An arginine on a strand, beside a helix rich in charged and polar side chains, marked the site studied on the Roadblock/LAMTOR2 domain-containing protein from a Xanthomonadales bacterium. The binder was a nanobody, numbered sequentially along its chain rather than by an antibody scheme. All structures and binding effects here were predicted by a model, not measured at the bench.

Target: MSEKDLLVELKRVLNDYLGNVSSTESVFIATLDGHLLLDRSRFEHPLGQVSPMAGSVLGISETLASQLLKQTLQDNIVIMDKNILGLFKVQDKEDSLFFGVICDRLVNLGKMITFAKITTKEINKVLDEQNLM

Starting nanobody: QVQLQESGGGLVQAGGSLRLSCAASGNTDDIDRMGWYRQAPGKERELVAGIIENAGPYYADSVKGRFTISRDNAKNTVYLQMNSLKPEDTAVYYCAVDTLTSPSTQSSYAYWGQGTQVTVSS

Modelled complex:
Amino acid sequence: MSEKDLLVELKRVLNDYLGNVSSTESVFIATLDGHLLLDRSRFEHPLGQVSPMAGSVLGISETLASQLLKQTLQDNIVIMDKNILGLFKVQDKEDSLFFGVICDRLVNLGKMITFAKITTKEINKVLDEQNLM
Amino acid sequence: QVQLQESGGGLVQAGGSLRLSCAASGNTDDIDRMGWYRQAPGKERELVAGIIENAGPYYADSVKGRFTISRDNAKNTVYLQMNSLKPEDTAVYYCAVDTLTSPSTQSSYAYWGQGTQVTVSS
Repeated sequence: MSEKDLLVELKRVLNDYLGNVSSTESVFIATLDGHLLLDRSRFEHPLGQVSPMAGSVLGISETLASQLLKQTLQDNIVIMDKNILGLFKVQDKEDSLFFGVICDRLVNLGKMITFAKITTKEINKVLDEQNLM
Repeated sequence: QVQLQESGGGLVQAGGSLRLSCAASGNTDDIDRMGWYRQAPGKERELVAGIIENAGPYYADSVKGRFTISRDNAKNTVYLQMNSLKPEDTAVYYCAVDTLTSPSTQSSYAYWGQGTQVTVSS
């Protein structure tokens, strides 16, 4: 699979999330060190600034869960007055990528999370096909 | 390369209707996102409506229930039906598209039209 085909497949995966969760404003894929790789948006957000900060939030939350509470971080949800930001690990090992979602504040949270978990599995599937196939 | 041509703008009385068209030409086979934006004098460009492949249409709150976006794939054309127009809808309306293979700069569209003026008199 070429880099062009990879980008196309990941765009389709992100579009599917937008279709399944209609109150979604933006979705993105980024590295934990804050490099934004891909995004799809209904409404504009400053994702170039959001992604490095979101990576830091995820890293601190991982440290809290693992080092202080001796548990595995599942998801990170940031609830604000107008939006909810969700951060979801794409891989189970040393997390180099995460899937980010910005939804309207009134989103059905269960639906947001359920489809985000499906999306991270699809992202992993696409990435595995690139690297192993 | 995608080229966009808007049409259908004009002068209309408040409460009236207009239908904007945006015809896409060139490498149109993989268009996956189309949208309408508007810019009033002294204001920033804002989203009006969009349609994303497999995700359906979406609208700015200010136009919900009054505007309808649609796409004719056979003609590679996107439409904006604008009903119950208000003076606040006065702006230059721009068509924008992305393709699956076009480089995206964050949330921005890769291709833009030249704009068509819509003026709503009170």

That arginine, the target's R40, faced D32 and R33 of the binder's CDR1. CDR2 lay against the target's N15, L18 and R42, while CDR3 ran along the helix at V8, K11 and R12. Every replacement was in the binder, and each candidate was compared with the template, the best design up to then.

The first candidate combined Y58L in CDR2 with S104M in CDR3. Y58 had rested on the target's R42, while S104 grazed K11 and R40. Computed binding went down. L58 lay against R42 and F43, and M104's backbone hydrogen-bonded to K11, but framework residue L47 left the target's F43. Losing the aromatic ring may have mattered, though the replacements were not separated.

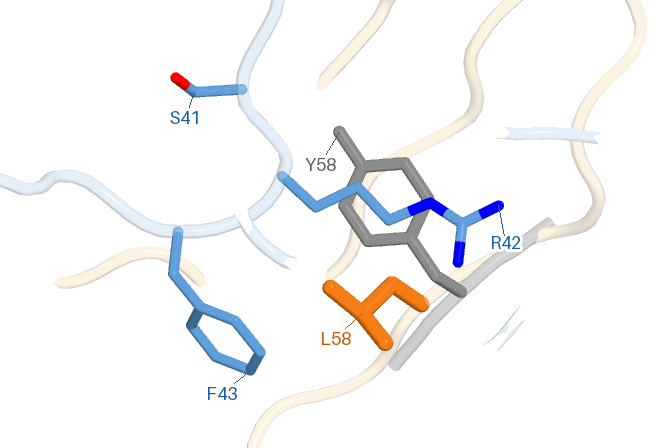
Y58L near the target's S41, R42 and F43, with the old side chain gray, the new one orange and target residues blue. Dashes in these pictures mark polar contacts in a single prediction; the discussion ignores those that don't recur across predictions.

N54T and A55L in CDR2 came with T101W in CDR3. N54 had brushed the target's D16 and G19, A55 had touched L18 and made a backbone hydrogen bond to R42, and T101 had leaned on K4. Computed binding fell sharply. The model could not place this nanobody reliably, leaving no contacts to explain the drop.

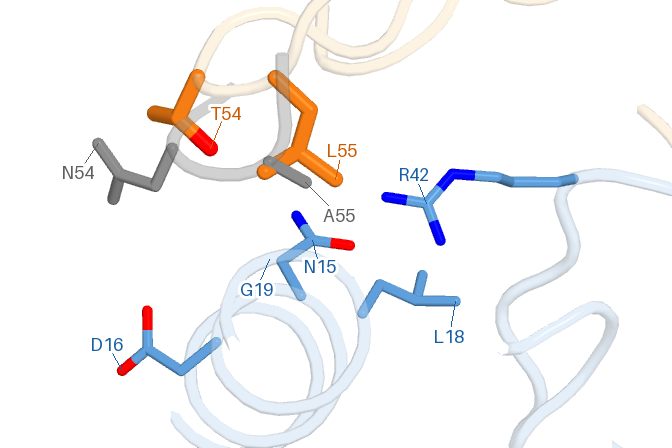
N54T and A55L near the target's N15, D16, L18, G19 and R42.

Q106E altered a CDR3 glutamine that only skimmed the target's D39, H45 and L47. Computed binding held level. E106 made a backbone hydrogen bond to D39 but brought its own negative charge close, so the effects may have cancelled.

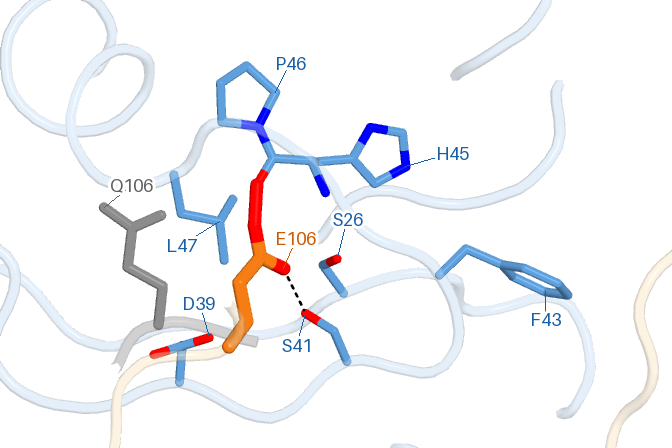
Q106E near the target's D39, H45 and L47.

A55L was then tried alone, at the alanine touching the target's L18 and R42. Computed binding declined. Leucine contacted L18 and G19 but gave up the backbone bond to R42, suggesting that a bulkier side chain sat less well here.

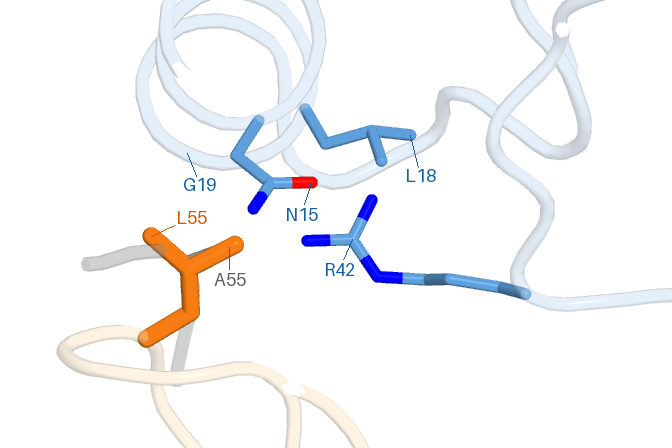
A55L near the target's N15, L18, G19 and R42.

D32N neutralized the CDR1 aspartate that hydrogen-bonded to the target's N15 and formed a salt bridge with R40. Down went computed binding. N32 held R40 through a hydrogen bond and let go of N15. The binder's D98 picked up a salt bridge to R40, but this apparently could not make up for the missing charge at 32.

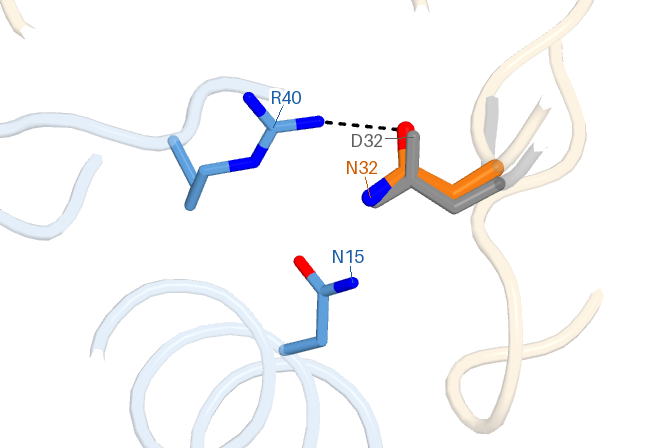
D32N near the target's N15 and R40.

T99D and S107G were paired in CDR3, where T99's backbone had bonded to the target's K11 and S107 had barely reached E44. Computed binding went up, and both were carried into the template. D99's backbone bonded to K11 and R40, G107's bonded to D39, and the binder's D98 formed a salt bridge with R40. An extra acid near basic residues and a more pliable loop were both plausible causes.

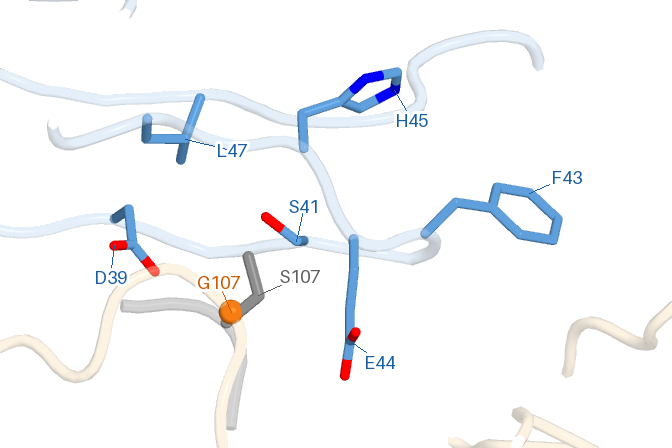
S107G near the target's D39, E44, H45 and L47.

Y58G removed the CDR2 ring that lay on the target's R42. Computed binding dropped. Glycine scarcely reached the arginine. Together with the earlier leucine result, this suggested that R42 favored a broad aromatic face, which can stack against its flat, charged end.

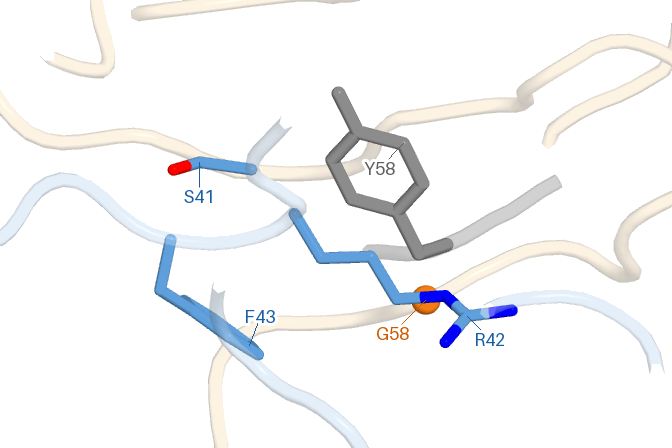
Y58G near the target's S41, R42 and F43.

R33Q changed the CDR1 arginine that bonded to the backbone of the target's S41 while sitting close to the like charge of R40. Computed binding rose, and Q33 joined the template. Glutamine kept the S41 bond and both packed against and hydrogen-bonded to R40, probably turning repulsion into attraction. The binder's A55 lost its bond to R42, but framework Y37 bonded to that residue's backbone, framework R45 paired with the target's E44, and D98 reached K11.

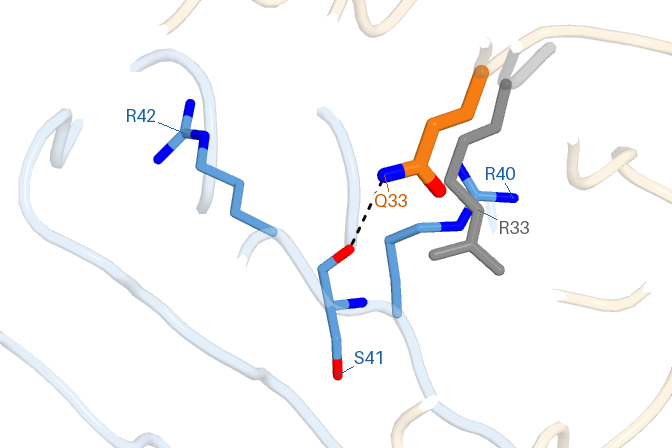
R33Q near the target's R40, S41 and R42.

N54R lengthened a CDR2 residue that had only light contact with the target's G19. Computed binding climbed, so R54 was retained. It formed a salt bridge with D16 and lay along R12 and N15. These gains evidently outweighed the nearby positive charge of R12.

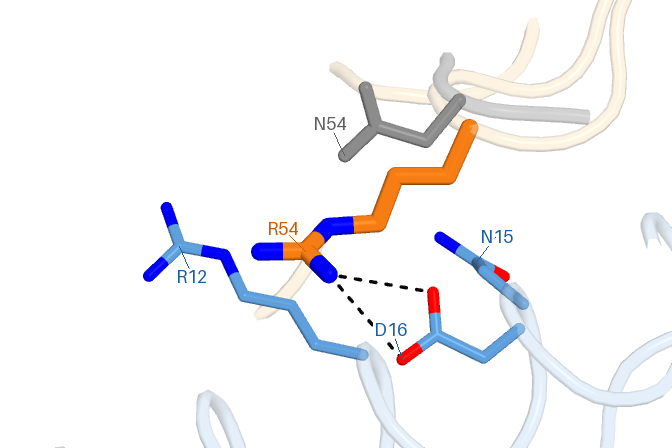
N54R near the target's R12, N15 and D16.

D98R and Q106E were tested together in CDR3. D98 had salt bridges to the target's K11 and R40, and Q106 by now touched L36 and G48, with backbone bonds to D39 and L47. Computed binding stayed about the same. R98 found a salt bridge to D39 but sat near R40, while E106 lost steady contact and the binder's Q33 released R40. The contacts did not explain why so many losses cost so little.

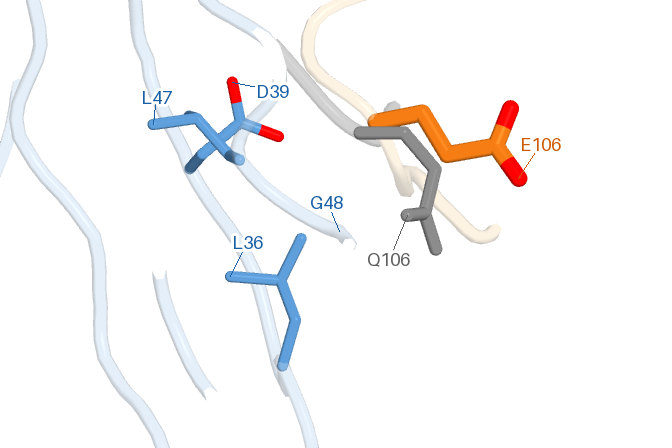
Q106E near the target's L36, D39, L47 and G48.

S102R put a positive charge on a CDR3 residue whose backbone bonded to the target's K11. Computed binding was essentially unchanged. The bond survived, as suited an interaction that needed no particular side chain, although the framework's contacts with E44 and R42 lapsed.

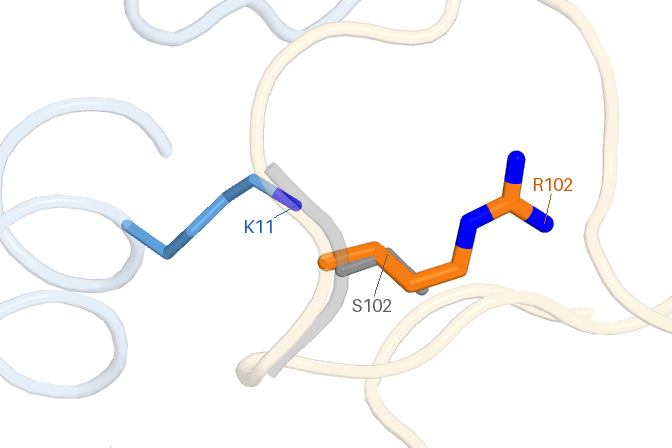
S102R beside the target's K11.

S102E placed the opposite charge at that same contact with K11. Again computed binding held steady. The backbone bond remained, and the binder's P103 gained contacts with the target's L7 and D39. Charge at 102 seemed to matter little.

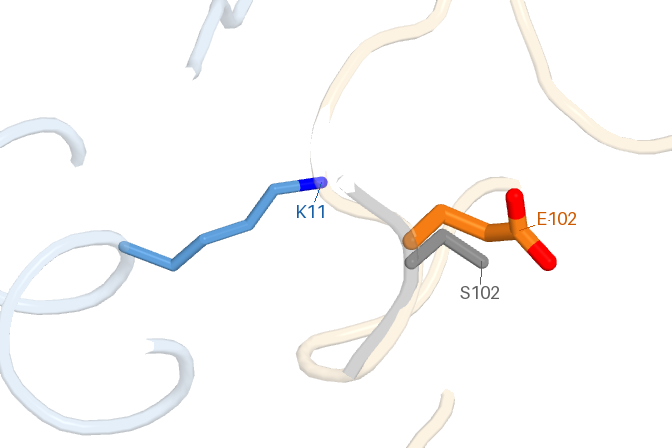
S102E beside the target's K11.

D98H replaced the CDR3 acid that bridged the target's K11 and R40. There was no clear shift in computed binding. Histidine hydrogen-bonded to K11 and packed against both residues, perhaps compensating for the lost salt bridges.

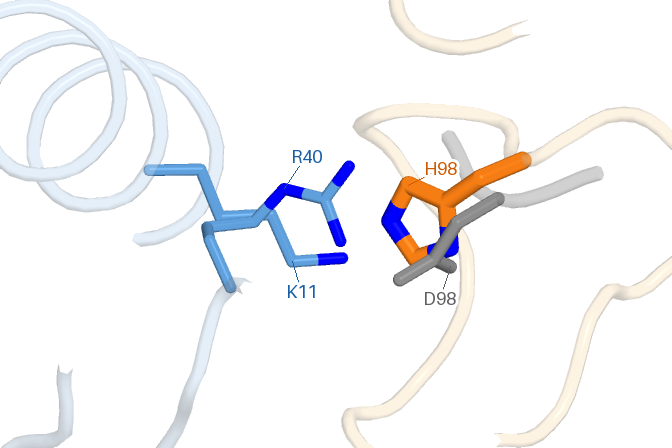
D98H near the target's K11 and R40.

S102W, S104I and Q106T came together in CDR3. S102 had its backbone bond to the target's K11, S104 touched L36 and hydrogen-bonded to D39, and Q106 contacted L36, D39, L47 and G48. Computed binding went down. W102 kept its bond, I104 traded the D39 bond for packing along L36 to L38, and T106 retained D39 and L47 but left L36 and G48. Either loss might have contributed, as might the framework's release of E44 and R42.

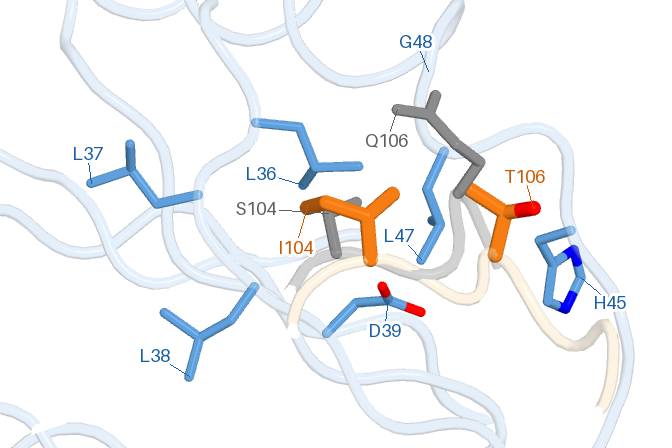
S104I and Q106T near the target's L36, L37, L38, D39, L47 and G48.

D98F set a nonpolar ring in place of the aspartate paired with the target's K11 and R40. Computed binding decreased. F98 made no lasting contact, and the binder's Q33 lost its hold on R40. Since histidine and, in a paired candidate, arginine had been tolerated, this position appeared to need polar bonding more than a specific charge.

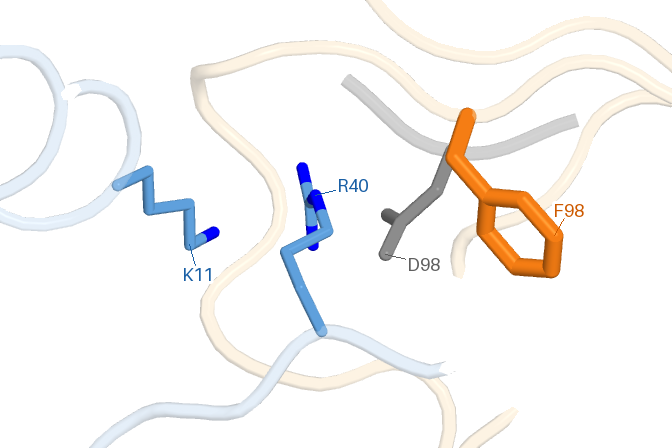
D98F near the target's K11 and R40.

G107R added a long side chain where the CDR3 backbone bonded to the target's D39 and H45. Computed binding remained level. R107 merely brushed E44, and both backbone bonds disappeared. The contacts left the lack of a penalty unexplained, but it cautioned against crediting glycine alone for the earlier gain.

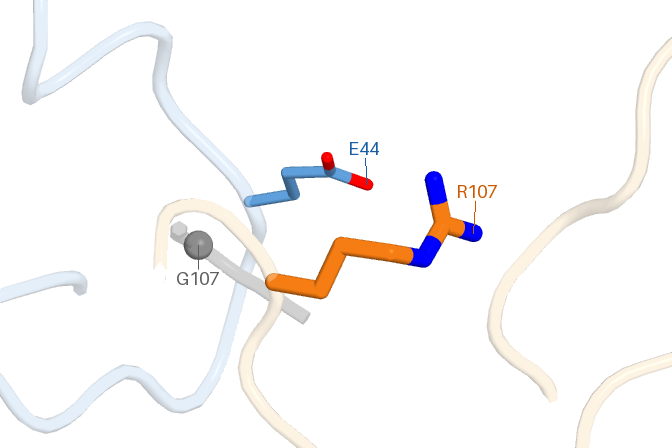
G107R near the target's E44, with the old binder laid onto the new pose.

P57T in CDR2 accompanied Q106Y and S108K in CDR3. P57 had no stable target contact, Q106 lay against the target's L36 and G48 with backbone bonds to D39 and L47, and S108 hydrogen-bonded to E44. Computed binding went up, and all three entered the template. T57 stayed off the target, Y106 kept those contacts except L47, and K108 formed a salt bridge with E44 as the framework's contacts there lapsed. The binder's A55 also regained its bond to R42. The new charge pair was a plausible contributor, but no replacement was isolated.

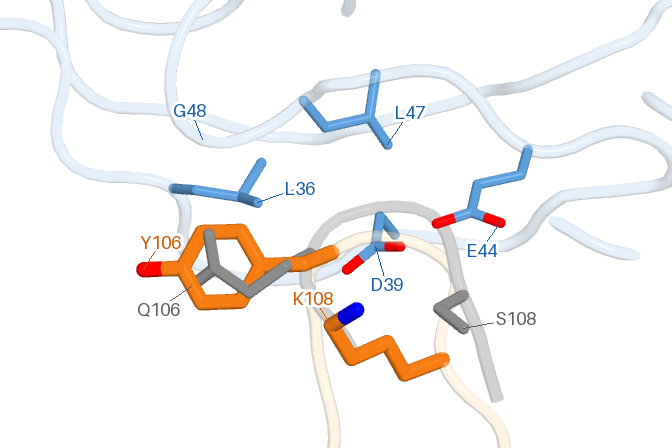
Q106Y and S108K near the target's L36, D39, E44, L47 and G48.

I52T and Y59L were combined in CDR2. I52 had packed against the target's N15 and R40, whereas Y59 hardly touched F43. Computed binding plunged. No trustworthy pose emerged, so the loss of isoleucine's packing remained only a suspicion, and the tyrosine could also have mattered.

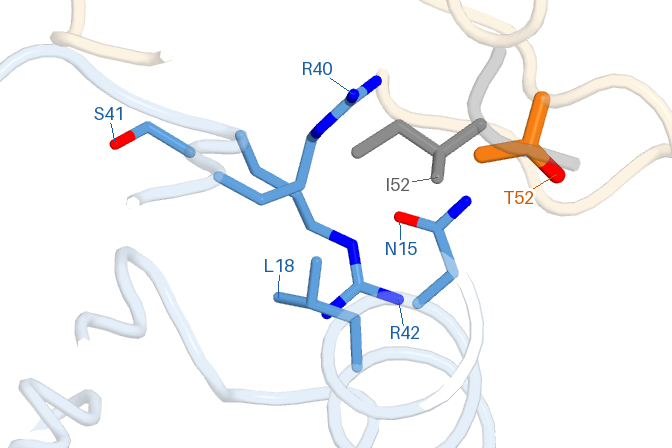
I52T near the target's N15, L18 and R40, with the variant laid onto the earlier design's pose.

The best design overall carried R33Q, N54R, P57T, T99D, Q106Y, S107G and S108K. Its computed binding stood far above that of the start, and its interface was predicted with confidence.

Final nanobody: QVQLQESGGGLVQAGGSLRLSCAASGNTDDIDQMGWYRQAPGKERELVAGIIERAGTYYADSVKGRFTISRDNAKNTVYLQMNSLKPEDTAVYYCAVDDLTSPSTYGKYAYWGQGTQVTVSS

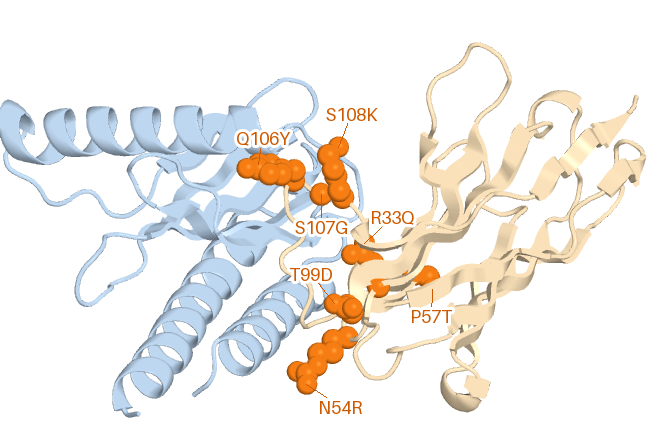
The final complex, with the target pale blue, the binder pale orange and the side chains that differ from the start shown as orange spheres.

The predictions favored a binder built around the target's R40, with an acid at binder position 32, neutral polar glutamine at 33 and a side chain capable of polar bonding at 98. They also favored arginine at 54 for the target's D16, small alanine at 55 against L18, and tyrosine at 58 on R42. Less directly supported were isoleucine at 52, tyrosine at 106 against L36 and G48, and lysine at 108 for E44. The binder's L100 packed on the helix and its L47 on F43, though neither was varied. CDR3 held the target's K11 and D39 largely through its backbone, and position 102 accepted either charge. The predictions argued against arginine at 33, removing the charge at 32, enlarging 55 to leucine, stripping the ring from 58 and placing a nonpolar ring at 98.